Scientist: How does a nanobody hold a site where exposed loop backbone and greasy side chains lie among charges of both signs? The target is a VOC family protein from Alphaproteobacteria, and both chains are numbered sequentially, without antibody numbering.

Target: MSKIYHIAVKVPDVDKAKVFYKNLFGFEELKQSKVRDHTSCHLTDGVIDLAIIQYDSEDSPEAGLSGAGPCIHHFGVEVTDLESSHKQLKEMGCEILSKPGILPIKFRSPFGVVAEISPTGYFDTKHKNG

Starting nanobody: QVQLQESGGGLVQPGGSLRLSCSASGSVRFFGRMGWYRQALGKQRELVANILIYGDTEYIDSVKGRFTISRDNAKNMVYLQMNSLKPEDTAVYFCNAETVKDEDDETAEEYWGQGTQVTVSS

Structure prediction before any mutation:
Amino acid sequence: MSKIYHIAVKVPDVDKAKVFYKNLFGFEELKQSKVRDHTSCHLTDGVIDLAIIQYDSEDSPEAGLSGAGPCIHHFGVEVTDLESSHKQLKEMGCEILSKPGILPIKFRSPFGVVAEISPTGYFDTKHKNG
Amino acid sequence: QVQLQESGGGLVQPGGSLRLSCSASGSVRFFGRMGWYRQALGKQRELVANILIYGDTEYIDSVKGRFTISRDNAKNMVYLQMNSLKPEDTAVYFCNAETVKDEDDETAEEYWGQGTQVTVSS
């Protein structure tokens, strides 16, 4: 059975949002990085990777995929067979949003919801409990 | 740091088969692309086959229908099944791998093995 390991939330200010979640729920910070047109901070509860994403503007290529303004942007699933799952996405009418060779594979369901698939172990959240 | 190690080369008669294997070791967990190149004596290195982490494959025309590339992502292994071998397939075969790009790191790094000799002679 595939497992949800990742949730991404779009926020206006990543530094303020991460402090909010860390203080409120005690999440641990895994990493923060700036790439192209967005800053992302990854927090964890020891199971789920919670990405807090600040895009430079709403005109950024992926900023509006799940609507304007702050939102749950997408969720991610670790699958046991990435090739088979990728083929199934296409066969089931999903739109592949990621360019070839990029992980995770981002897609839009036929009903418009954005999600991702990745190989097992892609989200490394368990080392924080050791 | 990544080290690629090929195995499975050797001497085979025309029409024979060989299976090349390549293992990747080191700190990289995922490769977006793995593949095989070959270089015959006195010639330039040429692509033989590529396989993407998604499963898509690409072959040079001269090996289509005879060679099959596959990968095991859990073990970071790539394989080349070579059937119906011809003298013109004689070359050193090199494993090649490129790291995966993601939203947090768009830099991809390319790695090469040391090569394994395949000789097809009557």
């Amino acid at each position: 059975m595939s497992k949800i390991y990742h949730i991404a939330v779009k926020v206006p200010d990543v530094d303020k949002a991460k402090v909010f979640y860390k203080n409120l729920f005690g999440f641990e910070e895994l990493k923060q990085s700036k790439v192209r047109d967005h800053t992302s901070c990854h927090l964890t509860d020891g199971v789920i990777d919670l990405a807090i994403i600040q895009y430079d503007s709403e005109d950024s290529p992926e900023a509006g995929l799940s609507g304007a303004g702050p939102c749950i942007h997408h969720f991610g699933v670790e699958v046991t067979d990435l090739e088979s799952s990728h083929k199934q996405l296409k066969e089931m009418g999903c739109e592949i949003l990621s360019k070839p060779g990029i992980l995770p594979i981002k897609f839009r369901s036929p009903f418009g919801v954005v999600a991702e698939i990745s190989p097992t172990g892609y989200f490394d959240t368990k080392h924080k409990n050791g | 740091q990544v080290q690629l190690q090929e195995s499975g080369g050797g001497l085979v008669q025309p029409g024979g088969s060989l299976r090349l294997s390549c293992s990747a070791s080191g700190s990289v967990r995922f490769f977006g692309r793995m593949g095989w190149y070959r270089q015959a004596l006195g010639k330039q290195r040429e692509l033989v086959a590529n396989i993407l982490i998604y499963g898509d494959t690409e072959y040079i025309d001269s090996v289509k229908g005879r060679f099959t590339i596959s990968r095991d992502n859990a073990k970071n292994m790539v394989y080349l099944q070579m059937n119906s071998l011809k003298p013109e397939d004689t070359a050193v075969y090199f494993c090649n791998a490129e790291t995966v790009k993601d939203e947090d790191d768009e830099t991809a790094e390319e790695y090469w093995g040391q090569g394994t000799q395949v000789t097809v002679s009557s």

Colleague: It has to pair polar groups while covering nonpolar ones. Every structure and outcome here is computed from modeled complexes, not measured.

Scientist: Take the nanobody mutant R29→P/D104→G. In CDR1, R29 hydrogen-bonds to the backbone of target G121 and Y122; in CDR3, D104 bonds to target S40 and H42.

Colleague: It ranks lower than the start, with no reliable placement. Neither replacement side chain can hydrogen-bond, which may explain it.

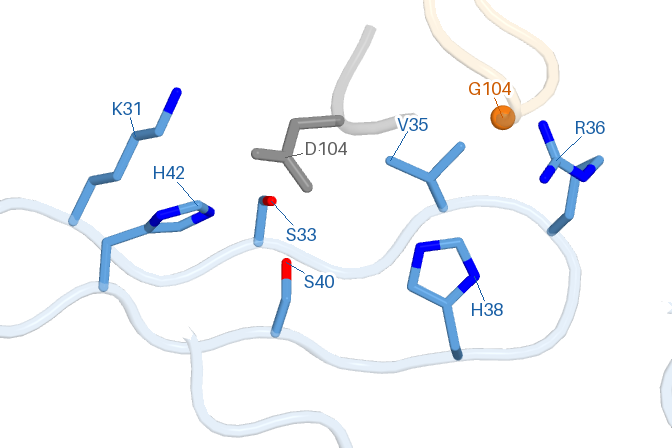
D104→G on the earlier pose near target S40 and H42, with the old side chain gray, the new orange and target residues blue. Only one of the repeated predictions is pictured each time, with dashes for its possible hydrogen bonds; the text counts only contacts that most of the models share.

Scientist: What about F30→L/G32→S in CDR1? F30 rests against target P119 and Y122, while G32 grazes target G101.

Colleague: That underperforms in silico, and its pose is uncertain. Leucine may cover less surface than the ring, or serine may crowd the loop.

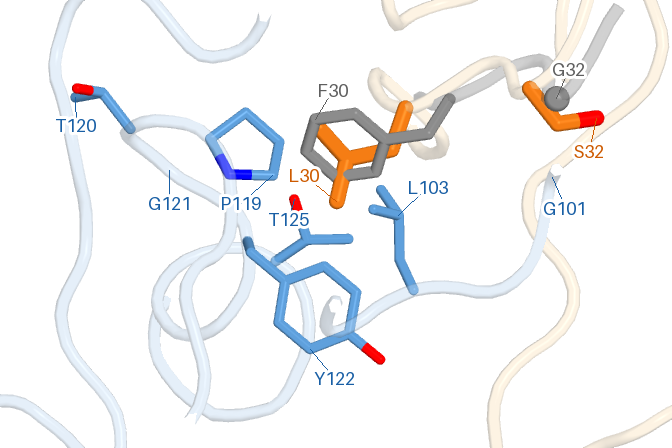
F30→L/G32→S near target G101, P119 and Y122.

Scientist: And E103→S? This CDR3 glutamate bonds through its backbone to target H38 and pairs with target K106, but lies near the target's acidic E62 and E116.

Colleague: It is predicted to be tolerated, without gain, and isn't kept. No dependable pose emerges; perhaps the lost attraction and relieved repulsion cancel.

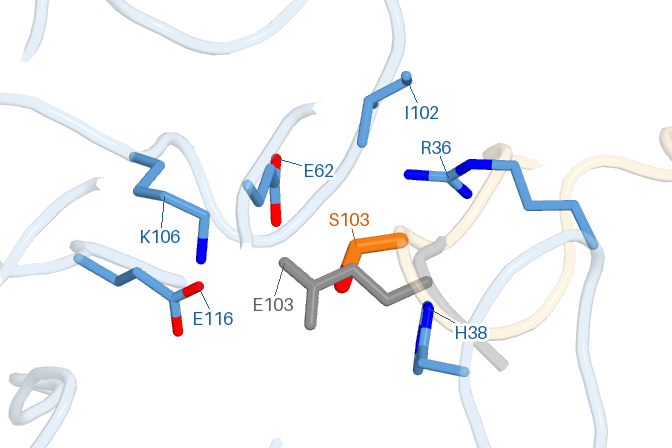
E103→S among target H38, E62, K106 and E116.

Scientist: K101→L? In CDR3, K101 makes a backbone-to-backbone hydrogen bond with target L103.

Colleague: It ranks about level, so the start remains the working design. The pose is unresolved, but leucine could plausibly offer the same backbone bond.

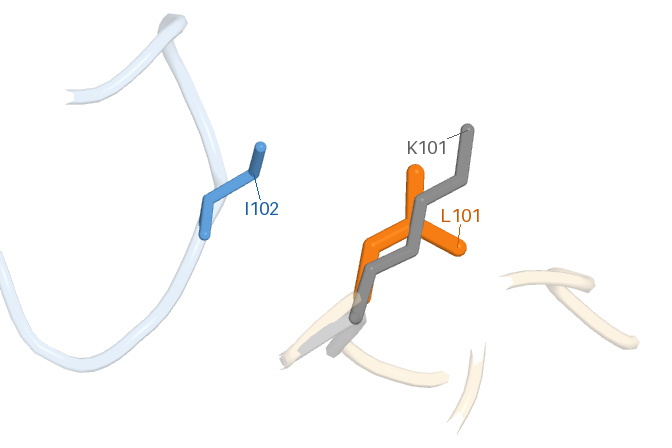
K101→L beside target I102.

Scientist: Consider R29→V/Y54→K. R29 has its backbone partners, and Y54 in CDR2 lies against target H86 and I105, bonding to the backbone of target I102.

Colleague: The pair is predicted to be damaging, and has no trustworthy pose. Valine cannot replace arginine's bonds, and lysine probably covers that patch poorly; either could be responsible.

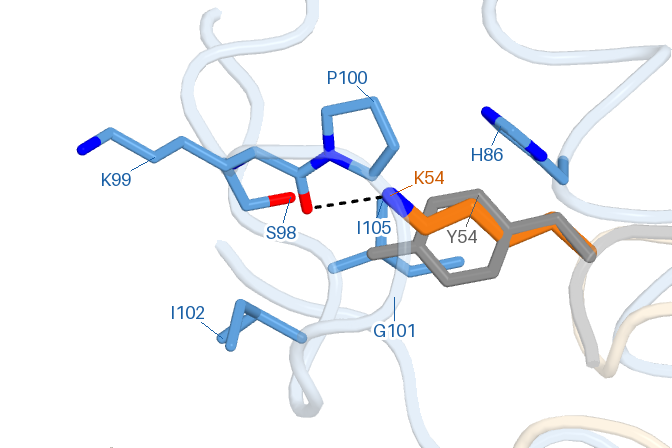
Y54→K near target H86, I102 and I105.

Scientist: What does V100→Q do? This CDR3 valine leans on target L103.

Colleague: It ranks higher and becomes the working design. Glutamine keeps that contact and hydrogen-bonds to the backbone of target G101. Nanobody Y54 also reaches that glycine, and nanobody E103 gains a backbone bond with target L103. The amide probably satisfies exposed backbone as valine cannot.

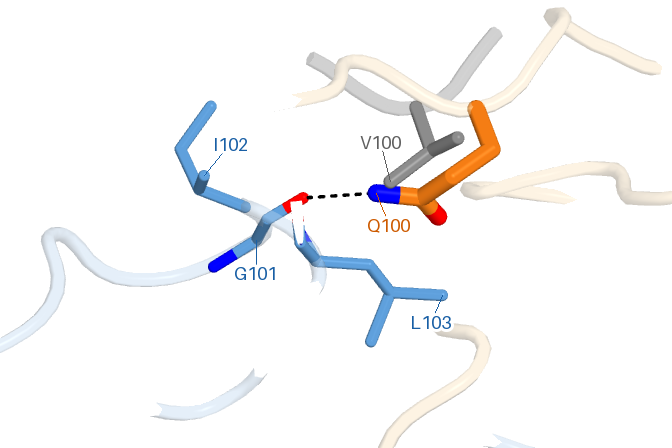
V100→Q beside target G101, I102 and L103.

Scientist: Then G55→Q/E103→S? G55 in CDR2 only brushes target E83. E103 now has backbone bonds to target R36 and L103 and touches target P104, with the same charged neighbors as before.

Colleague: This outperforms the working design in silico and replaces it. The pose shifts: Q55 meets target E83, S103 meets target P104 and Y122, and nanobody L52 settles on target P100 and G101. Nanobody Q100 gives up its bond to target G101. The added packing may help, but E103→S alone was neutral earlier and G55→Q is never isolated, so credit stays shared.

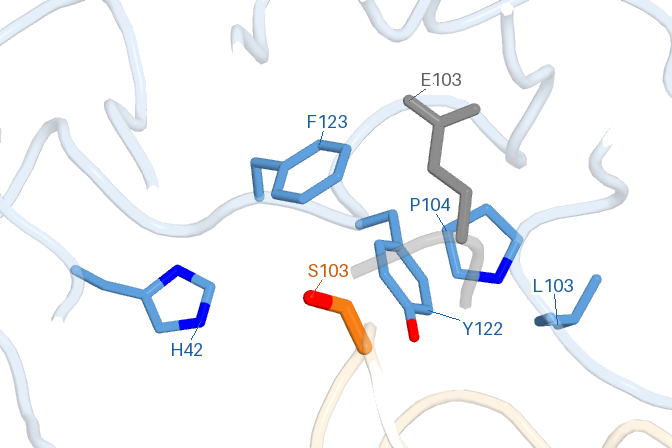
E103→S near target P104 and Y122, with the old binder laid onto the new pose.

Scientist: How about Q100→W? Q100 now rests on target I102 and bonds to the backbone of target L103.

Colleague: It ranks far lower. Tryptophan still touches target I102, but the backbone bond disappears and the pose moves. Nanobody D102 loses target H42, and nanobody S103 loses target P104 and Y122. The rigid ring apparently cannot reproduce the amide's geometry.

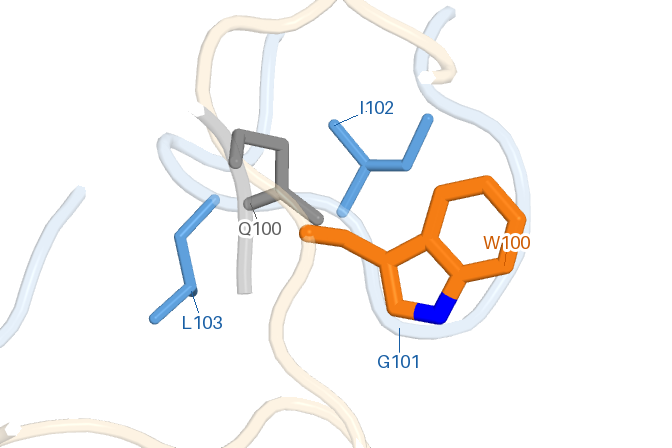
Q100→W beside target G101, I102 and L103.

Scientist: And F30→Y/Q100→M? F30 covers target P119, G121 and Y122, and Q100 has those same contacts.

Colleague: The prediction is that it's severely damaging. In a shifted pose, Y30 keeps target P119 but turns to target L82, bonding to its backbone. M100 touches target G101 and L103 without a hydrogen bond, and nanobody I53 loses target L82 and L103. New contacts form elsewhere, but seemingly don't compensate.

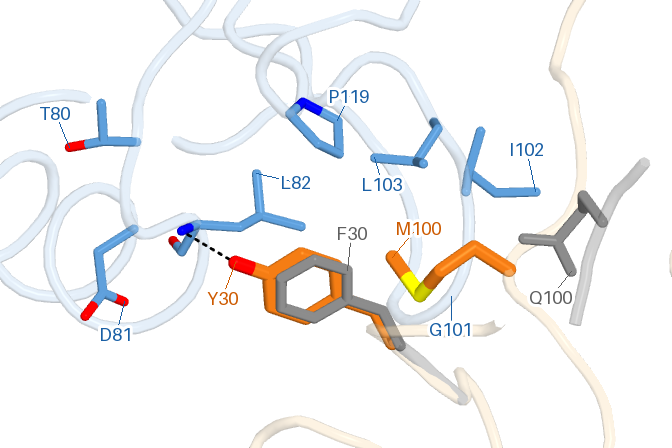
F30→Y/Q100→M near target L82, L103 and P119, with the old binder laid onto the new pose.

Scientist: What of E106→D/A108→T in CDR3? E106, originally paired with target R36, now sits near the like-charged target E62. A108 has no lasting contact.

Colleague: That is predicted to be advantageous, and both mutations enter the working design. D106 lies against target I102, which T108 just skims. Nanobody F30 gains target L103 and Y54 gains target L82 and G101, though some other contacts lapse. The shorter acid may escape repulsion, but its share can't be separated from threonine's.

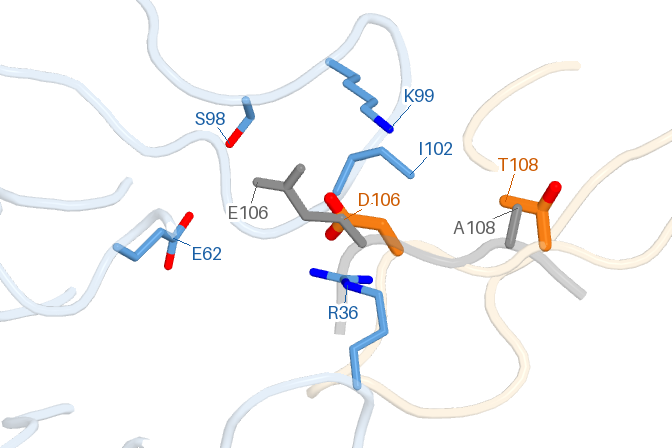
E106→D/A108→T near target R36, E62 and I102.

Scientist: Take R29→S/G32→Y. R29 still bonds to the backbone of target G121 and Y122, and G32 hardly meets target G101.

Colleague: It underperforms badly in silico. Y32 adds packing on target G101 and I102, but S29 holds nothing steadily. Serine is probably too short to replace arginine, although tyrosine could also strain CDR1.

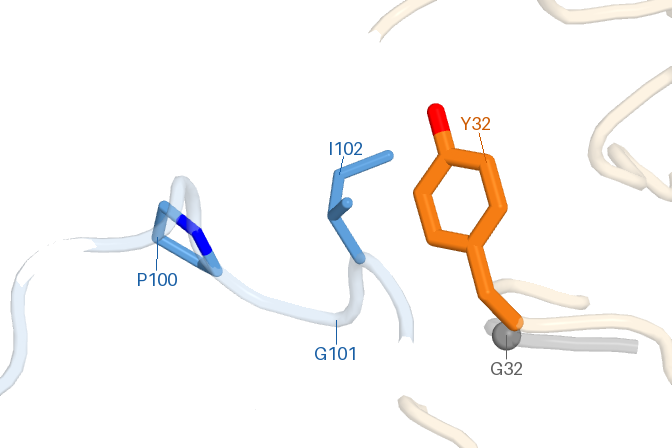
G32→Y beside target P100, G101 and I102.

Scientist: I53→T? This CDR2 isoleucine sits against target L82 and L103.

Colleague: That single mutation ranks much lower. Threonine touches both leucines still, while nanobody Y54 loses target G101. Putting a smaller, polar side chain against two leucines likely costs hydrophobic burial, even when the partners look unchanged.

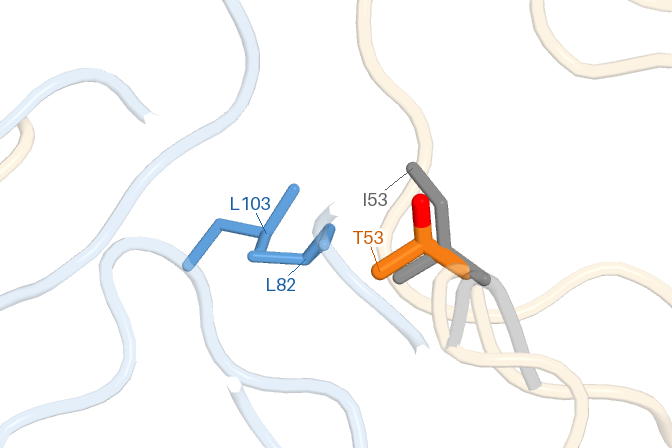
I53→T against target L82 and L103.

Scientist: What about F30→Y/Y54→S? F30 covers target L103, P119 and Y122. Y54 spans target L82, H86, G101 and I105, and bonds to the glycine's backbone.

Colleague: It is predicted to be heavily damaging, and no pose is convincing. Serine presumably leaves that broad patch uncovered, and Y30's hydroxyl may suit its surroundings poorly.

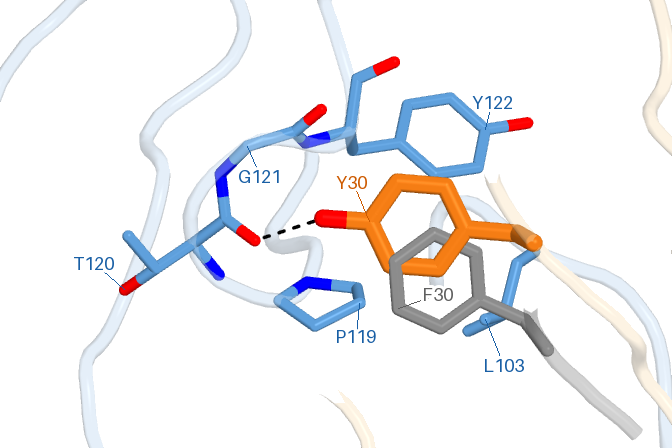
F30→Y near target L103, P119 and Y122.

Scientist: And D56→T/S103→D? D56 in CDR2 forms a salt bridge with target K90, and S103 now hydrogen-bonds to target K31.

Colleague: It ranks well below the working design. T56 has no stable partner. D103 pairs with target K106 and bonds through its backbone to target H38, but approaches target E62 and E116, while nanobody D102 loses its bridge to target K31. The broken bridges may matter most, since acidic E103 ranked level with serine earlier.

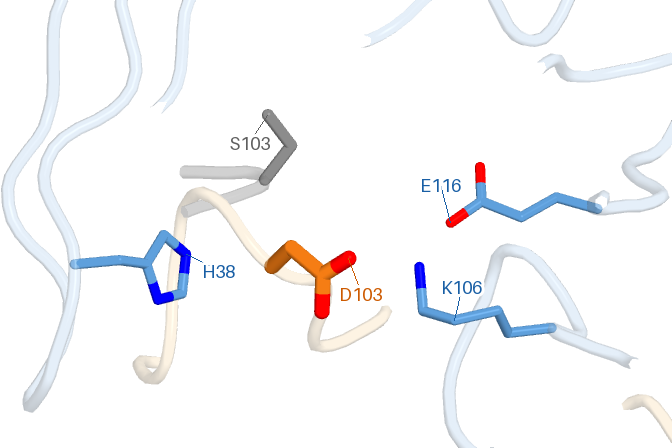
S103→D near target H38, K106 and E116, with the old binder laid onto the new pose.

Scientist: How does Q100→W fare on this working design? Q100 still touches target I102 and bonds to the backbone of target L103.

Colleague: Again it underperforms by a wide margin in silico. W100 contacts both residues but lacks the hydrogen bond, and nanobody D104 stops packing on target H42. Extra nonpolar contact seems a poor substitute for that bond.

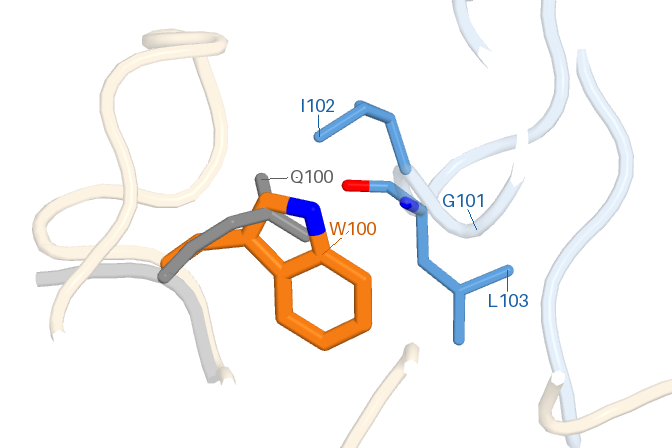
Q100→W next to target G101, I102 and L103.

Scientist: Which design is best overall?

Colleague: The one carrying G55→Q/V100→Q/E103→S/E106→D/A108→T. It ranks far higher than the start, with a confidently predicted interface.

Final nanobody: QVQLQESGGGLVQPGGSLRLSCSASGSVRFFGRMGWYRQALGKQRELVANILIYQDTEYIDSVKGRFTISRDNAKNMVYLQMNSLKPEDTAVYFCNAETQKDSDDDTTEEYWGQGTQVTVSS

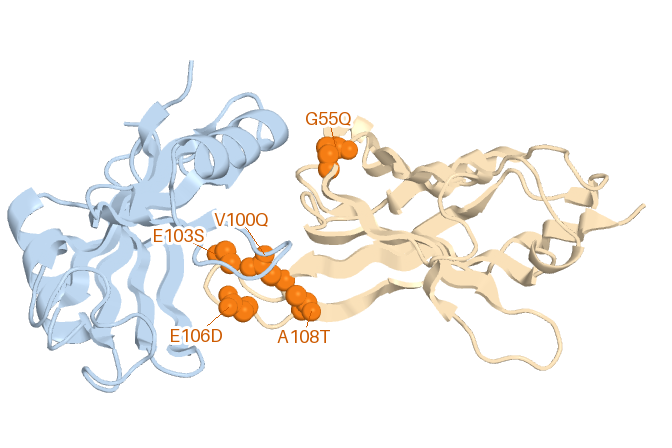
The whole final complex, target pale blue and binder pale orange, with side chains that differ from the start as orange spheres.

Scientist: So what does this target want?

Colleague: The predictions favor nonpolar cover combined with hydrogen bonds to its loop backbone. Single mutations give the clearest evidence: nanobody position 100 favors glutamine, bonding to the target loop around L103, and position 53 favors isoleucine against target L82 and L103.

Paired mutations suggest keeping the nanobody's long donor R29 for the backbone of target G121 and Y122, aromatic F30 over target P119 and Y122, and aromatic Y54 across target L82, H86 and I105. Around these, the models place acidic D56 at target K90, acidic D102 and D104 with small, polar S103 at target K31, Q55 at target E83, and D106 at target I102.

Avoid tryptophan at nanobody position 100 and threonine at 53. With less certainty, avoid shortening R29, replacing either aromatic, enlarging G32 or removing the acids that face the target's lysines.